Target, a bacterial cupin domain-containing protein: MPEPIFLAQEDRPEPLPIAGFEITVLAEQSQTEGYEIFLQSGPAETGPGPHAHPWDESFYVVSGTVLCGVGDQESLATPGTLVHVPANTTHWYKFGEDGGEMVSMTSSGNASSMYADLSQSDSDRSKFGEIAGMHGQEYR

Starting minibinder: MIKSIYELPDNLKRVDVEYNGKNVYVQLVKMSSGKIYPFVNDLYDDGSVGMPIFTTEPYDSDSPDDFSLTEEQLEEVVSKYV

Backbone model:
């Protein structure tokens, strides 16, 4: 039986630094039935450019703002906003001028292992395309 | 400056640029709002690419069907990166 999770803020694992923002793994797929949950946060002007992957991803903004593009639609997402990105849909986001914090969720697959690999290469981002590609993510 | 232009699916266009001896990959994303968001990425000698980043505020498109940037606008984008 998978164990229940009660994860207080002080018990969170170390954040993974990626390209100036951070991703913290809150629940990884071995603990669930087909999804992972993360906390993402960063200062203004950080966030990934256009990319796509074969899993669904949703964001729920907790504080600050996040400028999100999904397909040909963009919006400045405020706290309480849900943004859903269907699998294989090009998307990008950027934390707003006061920074931002959001919970993100991914369906199936192993997004957490990709984030760990990217973070280990954060001092040499020339490898990001190759690393993401090994996990099925394409920068566009 | 401009080396190649590629039309891509999903409202994207890729422009490969040489600026001050550096090869860069500029991706243009056209939104239904009429805004064009440029993202710059390194294009390394082995053909690999890094992660796209923002370099400027978005540009307004003059036409719903056109999301090209002028050479002057492309220079503005890449000069802040290089």
């Amino acid at each position: 039986m998978p164990e229940p999770i009660f994860l207080a803020q002080e018990d969170r694992p170390e954040p993974l630094p990626i390209a100036g923002f951070e991703i913290t793994v809150l629940a990884e797929q071995s603990q669930t039935e087909g999804y992972e949950i993360f906390l993402q946060s960063g200062p203004a002007e950080t966030g990934p450019g256009p990319h796509a992957h074969p899993w669904d991803e949703s964001f729920y903004v907790v504080s600050g703002t996040v400028l999100c593009g999904v397909g040909d639609q963009e919006s400045l997402a405020t706290p309480g906003t849900l943004v859903h990105v269907p699998a294989n849909t090009t998307h990008w986001y950027k934390f707003g001028e006061d920074g931002g914090e959001m919970v993100s969720m991914t369906s199936s697959g192993n997004a957490s292992s990709m984030y760990a690999d990217l973070s280990q290469s954060d001092s040499d981002r020339s490898k990001f395309g190759e690393i993401a590609g090994m996990h099925g993510q394409e920068y566009r | 400056m401009i080396k190649s232009i590629y039309e891509l699916p999903d409202n994207l266009k890729r422009v490969d640029v040489e600026y001050n001896g550096k090869n860069v990959y500029v991706q243009l994303v056209k939104m239904s709002s009429g805004k064009i968001y440029p993202f710059v990425n390194d294009l390394y000698d082995d053909g690999s690419v890094g992660m796209p980043i923002f370099t400027t505020e978005p540009y307004d498109s003059d036409s719903p069907d056109d999301f090209s940037l002028t050479e002057e606008q492309l220079e503005e984008v890449v000069s802040k990166y290089v």

Nothing was measured: all structures and effects on binding were predicted by a model.

## Candidate 1

The binder received L12->V, N41->G and M51->F. L12 had touched target T90 and R140, M51 had touched target A19, P48, F128 and Y139, and N41 had no steady partner. The substitutions left predicted binding neither tighter nor looser, so the starting design remained the running best. V12 lost target T90, and F51 traded target A19 for F21, possibly with offsetting effects.

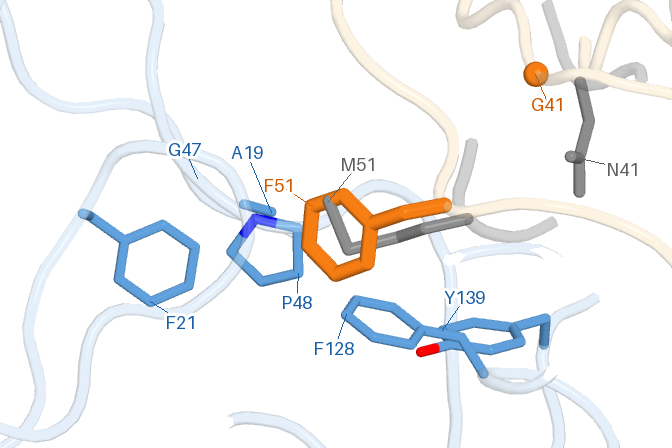
M51->F and N41->G with target F21, P48 and F128; old side chains are gray, new ones orange and target residues blue. In every panel, a dashed line is a polar contact in that particular model; the discussion ignores those that don't recur across predictions.

## Candidate 2

M31->R, Y37->F and F39->V changed binder strand residues that all lay against target W92; Y37 also hydrogen-bonded to target E74. Predicted binding was far weaker than that of the running best. No reliable bound arrangement emerged, so lost packing around W92 was only a plausible explanation.

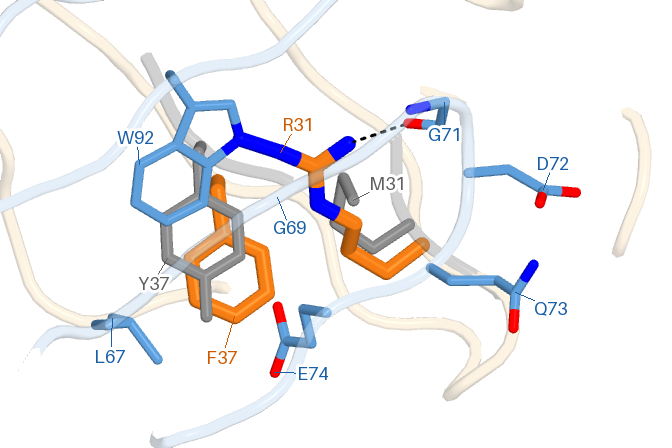
M31->R and Y37->F with target D72, E74 and W92.

## Candidate 3

The binder substitutions were L8->Y, L12->V and V29->A. L8 had no lasting contact, L12 met target T90 and R140, and V29 met target P50. The modelled interaction was strengthened, and this became the running best. Y8 lay against target R140, V12 against P50 and R140, and A29 against W92. Binder D10 and Q27 gained hydrogen bonds to the backbone of target T90 and P50, respectively. The smaller side chains may have let the strands settle closer.

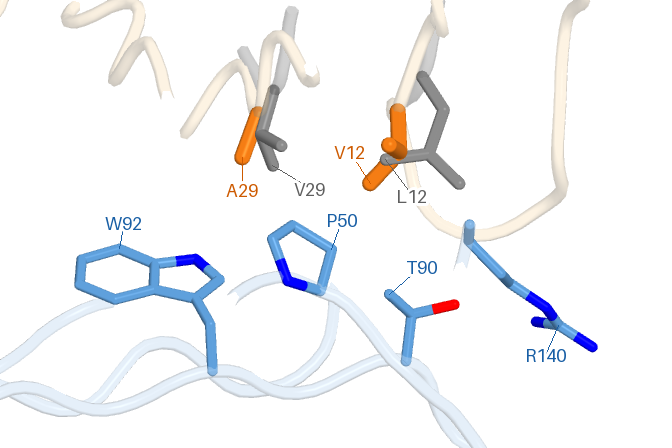
L12->V and V29->A with target P50, T90, W92 and R140.

## Candidate 4

N41->G and M51->F returned, now with I53->Y. Of these binder residues, only M51 had steadily touched the target, at I18, F21, P48, F128 and Y139. The predicted effect on binding was favorable, and all three were carried forward. F51 sat among target A19, F21, G47, P48 and F128, a largely nonpolar patch suited to a ring. Y53 hydrogen-bonded to target R125, and binder P52 gained a backbone hydrogen bond with target G49. Comparison with candidate 1 suggested a role for Y53 without isolating it.

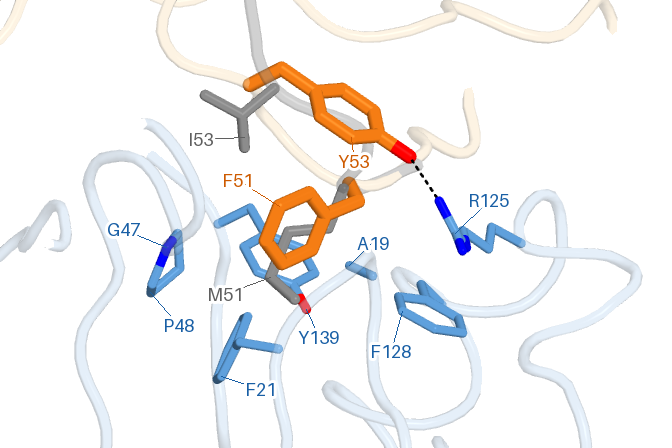
M51->F and I53->Y with target F21, P48, R125 and F128.

## Candidate 5

This binder carried Y25->M, S32->H and S33->R. Y25 had grazed target Y139, while S32 and S33 hydrogen-bonded to the target's D72 backbone and E74, respectively. Following the substitutions, predicted binding was greatly reduced. H32 kept the backbone bonds, but M25 and R33 had no steady partners. Despite its complementary charge, arginine was perhaps too long to replace serine beside E74.

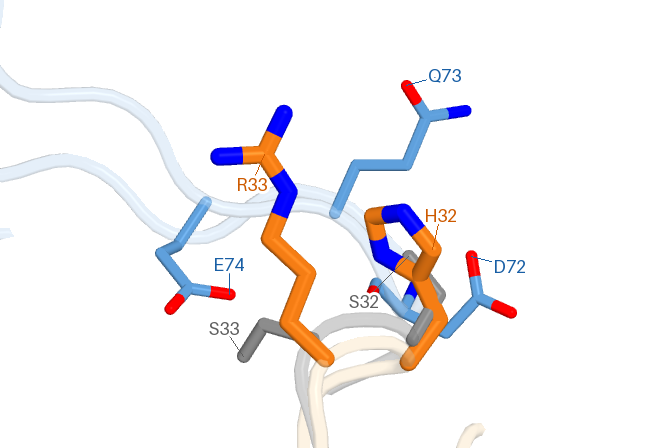
S32->H and S33->R with target D72, Q73 and E74.

## Candidate 6

Q27->W came with P64->D and E76->D, both outside the binder's contact surface. Q27 had hydrogen-bonded to the backbone of target P50 and R140. The set was predicted to make a much looser binder. W27 rested on target Y139 and R140 without those bonds, suggesting that bulk could not replace a well-placed amide, though the aspartates may also have affected the fold.

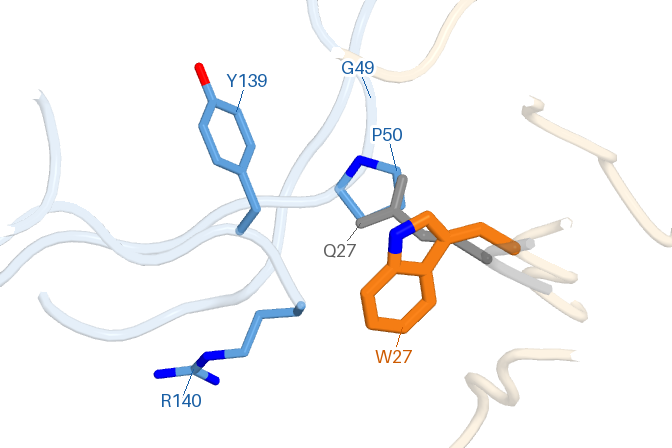
Q27->W with target P50, Y139 and R140.

## Candidate 7

N11->Y, S33->H and F51->T altered binder loops. N11 had brushed target D72, S33 had bonded to target E74, and F51 had covered the target's nonpolar patch. Computed binding was much weaker than that of the running best. Y11 met target G71 and D72, but H33 lost E74. T51 kept target F128 and hydrogen-bonded to Y139, yet was probably too small to span the patch.

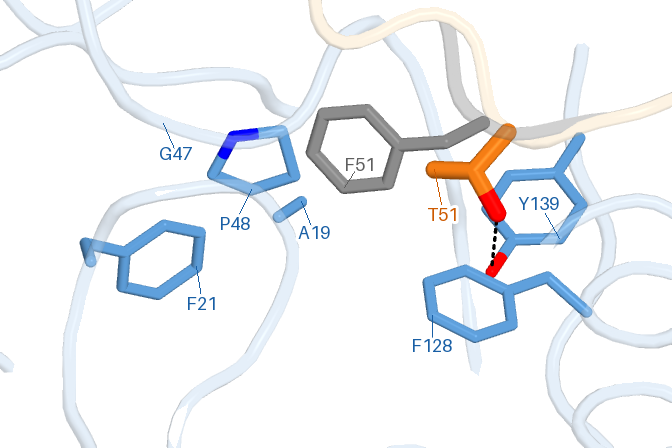
F51->T with target F21, P48, F128 and Y139.

## Candidate 8

The binder received Y8->E, D10->Y and M31->Y. Y8 had leaned on target R140, D10 had salt-bridged to it and hydrogen-bonded to target T90, and M31 had lain along target D72, Q73, E74 and W92. The predicted interaction was severely weakened. The model could not place the binder with confidence, leaving no contacts to explain why.

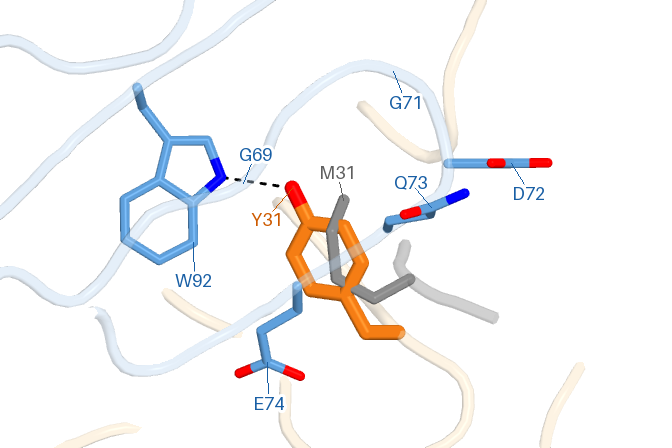
M31->Y with target D72, Q73, E74 and W92.

## Candidate 9

Y37->E, V49->W and F54->M were combined. Binder Y37 had contacted target L67, E74 and W92, V49 had a backbone hydrogen bond with target G129, and F54 touched target K94. The computed effect on binding was strongly unfavorable. E37 formed a salt bridge with K94 but lost the E74 hydrogen bond and approached the like-charged target E45. W49 lost G129, and M54 disengaged. These costs apparently outweighed the new ion pair.

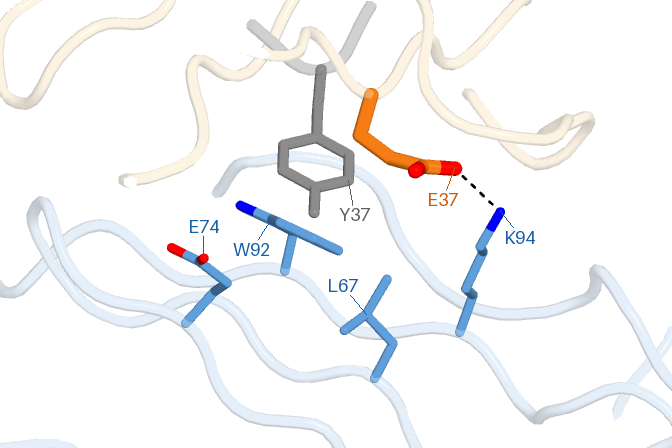
Y37->E with target L67, E74, W92 and K94.

## Candidate 10

The binder substitutions were A29->L, F39->Y and Y53->T. A29 had skimmed target P50 and W92, F39 had covered those and G49, and Y53 had bonded to target R125. Afterwards, modelled binding was sharply reduced. L29 packed against P50 and W92, Y39 kept its partners, and T53 lost R125. Binder D10 and V12 also lost contacts, perhaps because the added bulk displaced neighboring strands.

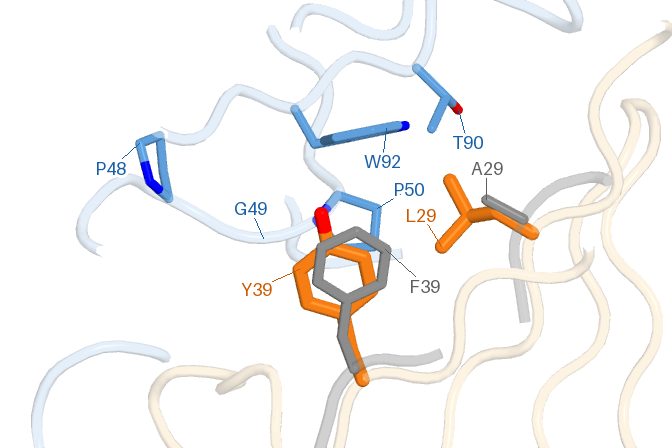
F39->Y and A29->L with target G49, P50 and W92.

## Candidate 11

Y8->N, N11->S and F51->V replaced binder residues lying by target R140, D72 and the nonpolar patch, respectively. Together they gave a far looser binder in the prediction. N8 bonded to the R140 backbone, and S11 stayed marginal. V51 reached only target F128 and Y139, while binder Y53 lost target R125. As with threonine, a short side chain at 51 may have left this loop poorly anchored.

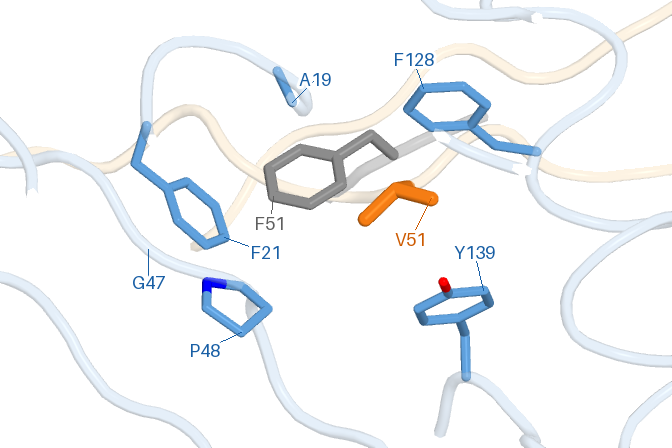
F51->V with target F21, P48, F128 and Y139.

## Candidate 12

M31->Q accompanied the reversions F51->M and Y53->I. Binder M31 had spanned target D72 to E74 and W92, F51 had filled the nonpolar patch, and Y53 had bonded to target R125. Predicted binding was far below that of the running best. Q31 bonded to the target's Q73 backbone but left W92. M51 retained part of the patch, and I53 traded R125 for target A19. Losing W92 and R125 plausibly contributed.

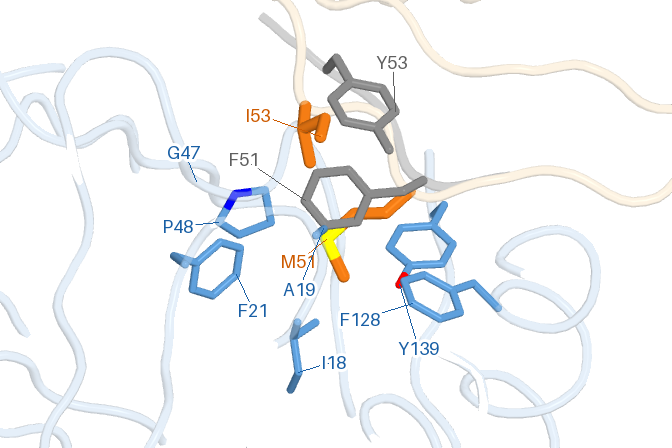
F51->M and Y53->I with target A19, F21, P48 and F128.

## Candidate 13

This binder carried V12->Y, Q27->W and M31->I. V12 had touched target P50, Q27 had bonded to the backbone of target P50 and R140, and M31 had reached target D72 to E74 and W92. The modelled interaction was greatly weakened. Y12 gained a bond to the target's G71 backbone, but W27 lost P50 and I31 lost W92. Branched isoleucine probably lacked methionine's reach, and the new rings may have crowded their neighbors.

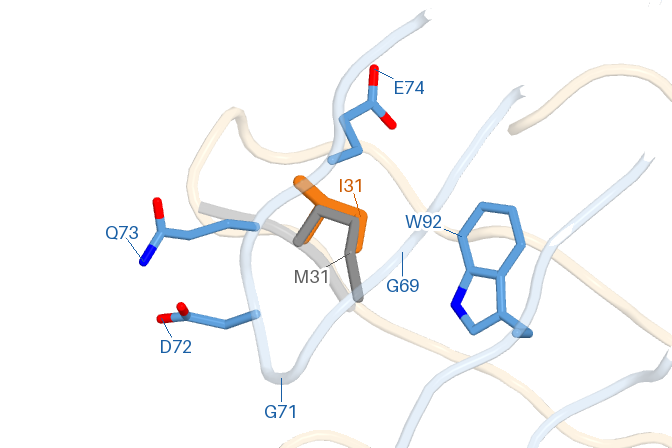
M31->I with target D72, Q73, E74 and W92.

## Candidate 14

E7->N, V40->A and F67->N changed binder residues with no steady hold on the target. The predicted effect on binding was favorable, and the candidate became the running best. The new residues made no steady target contacts either, so contacts did not explain the gain; a subtle change in the binder's fold was one possibility.

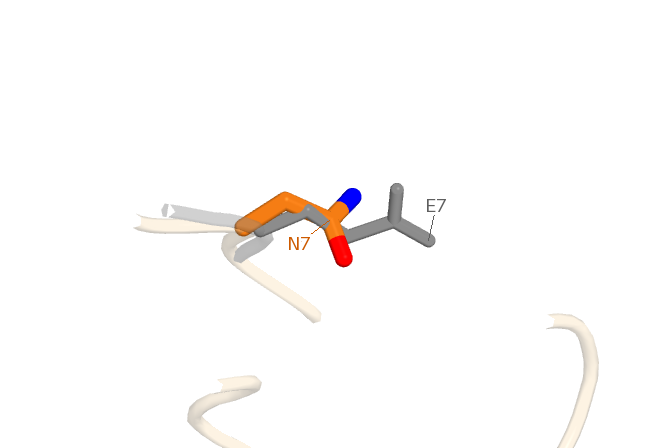
E7->N, with no target residue near enough to be drawn.

## Candidate 15

The binder received S33->H, V49->Y and F54->D. S33 had bonded to target E74, V49 to the backbone of target G129, and F54 had rested on target W92, Y93 and K94. Following these substitutions, computed binding fell steeply. H33 disengaged, and Y49 touched G129 without the bond. D54 salt-bridged to K94 but sat near target E45, where repulsion may again have offset the attraction.

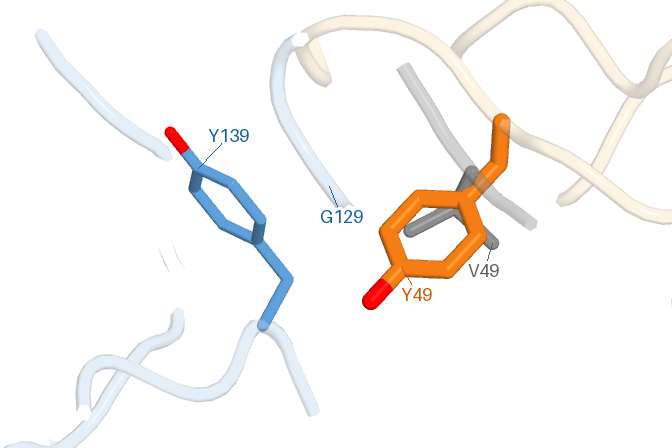
V49->Y with target G129 and Y139.

## Candidate 16

P9->L, K30->R and Y44->F were combined. Binder P9 had grazed target T90 and R140, K30 had grazed target D72, and Y44 had rested on target S126. The set was predicted to loosen binding. L9 packed against T90, while R30 and F44 kept the earlier contacts. Binder D10 lost its bond to the T90 backbone, perhaps because proline had helped position it.

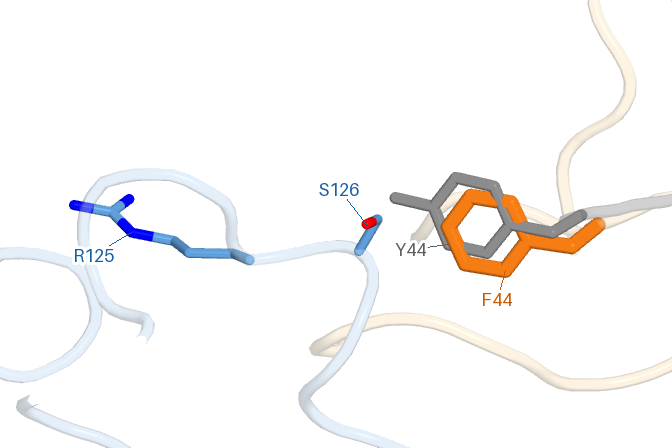
Y44->F with target R125 and S126.

## Candidate 17

The binder substitutions were M31->N, S32->F and F39->H. M31 and F39 had both met target W92, and S32 had bonded to the target's D72 backbone. Expected binding was much weaker than that of the running best. N31 bonded to target E74 but lost its packing, F32 lost the backbone bonds, and binder S33 released E74. H39 kept its partners, so disruption of binder positions 31 to 33 seemed the likelier cause.

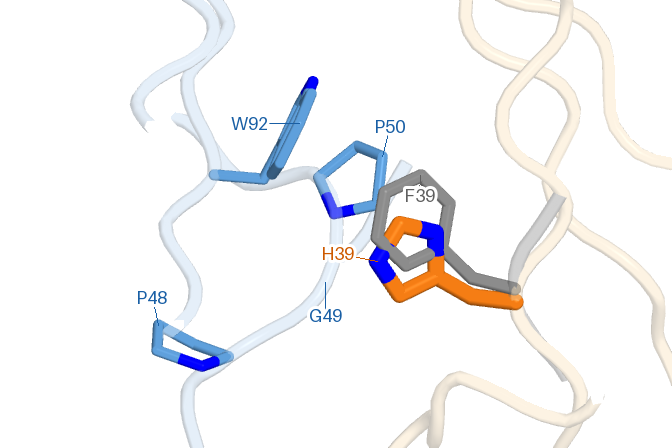
F39->H with target G49, P50 and W92.

## Candidate 18

This binder carried N11->Q, Y37->V and G50->Y. N11 had brushed target D72, Y37 had engaged target E74 and W92, and G50 had skimmed target R125 and Y139. The predicted interaction was greatly weakened. Q11 stayed marginal, and V37 lost E74. Y50 gained target A19, R125 and F128, but binder V49 lost its backbone bond with target G129, suggesting that glycine had helped shape this loop.

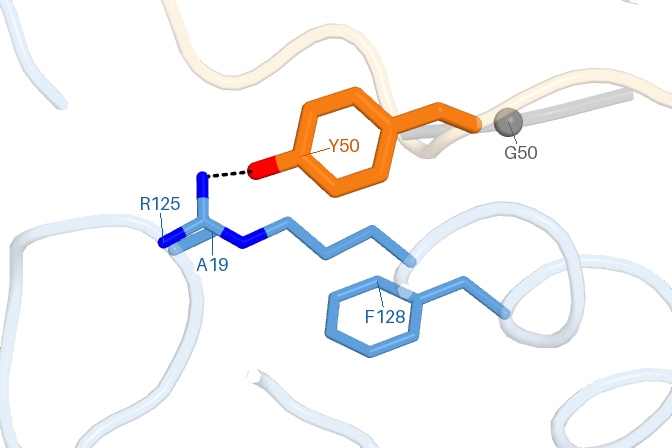
G50->Y with target A19, R125 and F128.

## The resulting design

Candidate 14 was the overall best, with far stronger predicted binding than the starting design. It combined E7->N, L8->Y, L12->V, V29->A, V40->A, N41->G, M51->F, I53->Y and F67->N.

Final sequence: MIKSIYNYPDNVKRVDVEYNGKNVYVQLAKMSSGKIYPFAGDLYDDGSVGFPYFTTEPYDSDSPDDNSLTEEQLEEVVSKYV

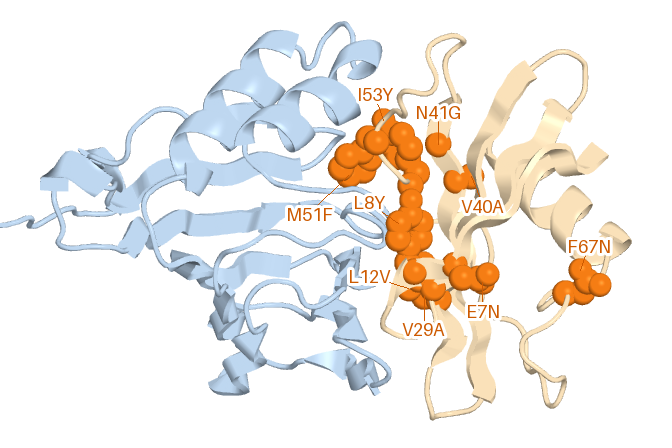
The final complex, with the target pale blue, the binder pale orange and side chains that differ from the start as orange spheres.

## What the predictions favored

Substitutions always came in groups, so preferences at single positions were inferences. The predictions favored nonpolar cover over two target regions. Around target P50 and W92, the binder used a long, flexible M31 and aromatic Y37, F39 and F54, with small V12 and A29 alongside. On the patch around target F21, P48 and F128, it used the broad ring of F51.

The favored polar contacts were hydrogen bonds from binder D10 to target T90, Q27 to the target's P50 backbone, S33 and Y37 to target E74, and Y53 to target R125. Binder S32, V49 and P52 paired backbones with target D72, G129 and G49, while binder Y8 lay against target R140.

The predictions disfavored candidates with short side chains at binder position 51, tryptophan at 27, replacements for M31 or Y37, or bulky residues at 32, 33, 49 or 50. They also disfavored those with acids at 37 or 54, near target E45. New contacts generally did not compensate for lost backbone hydrogen bonds or nonpolar packing.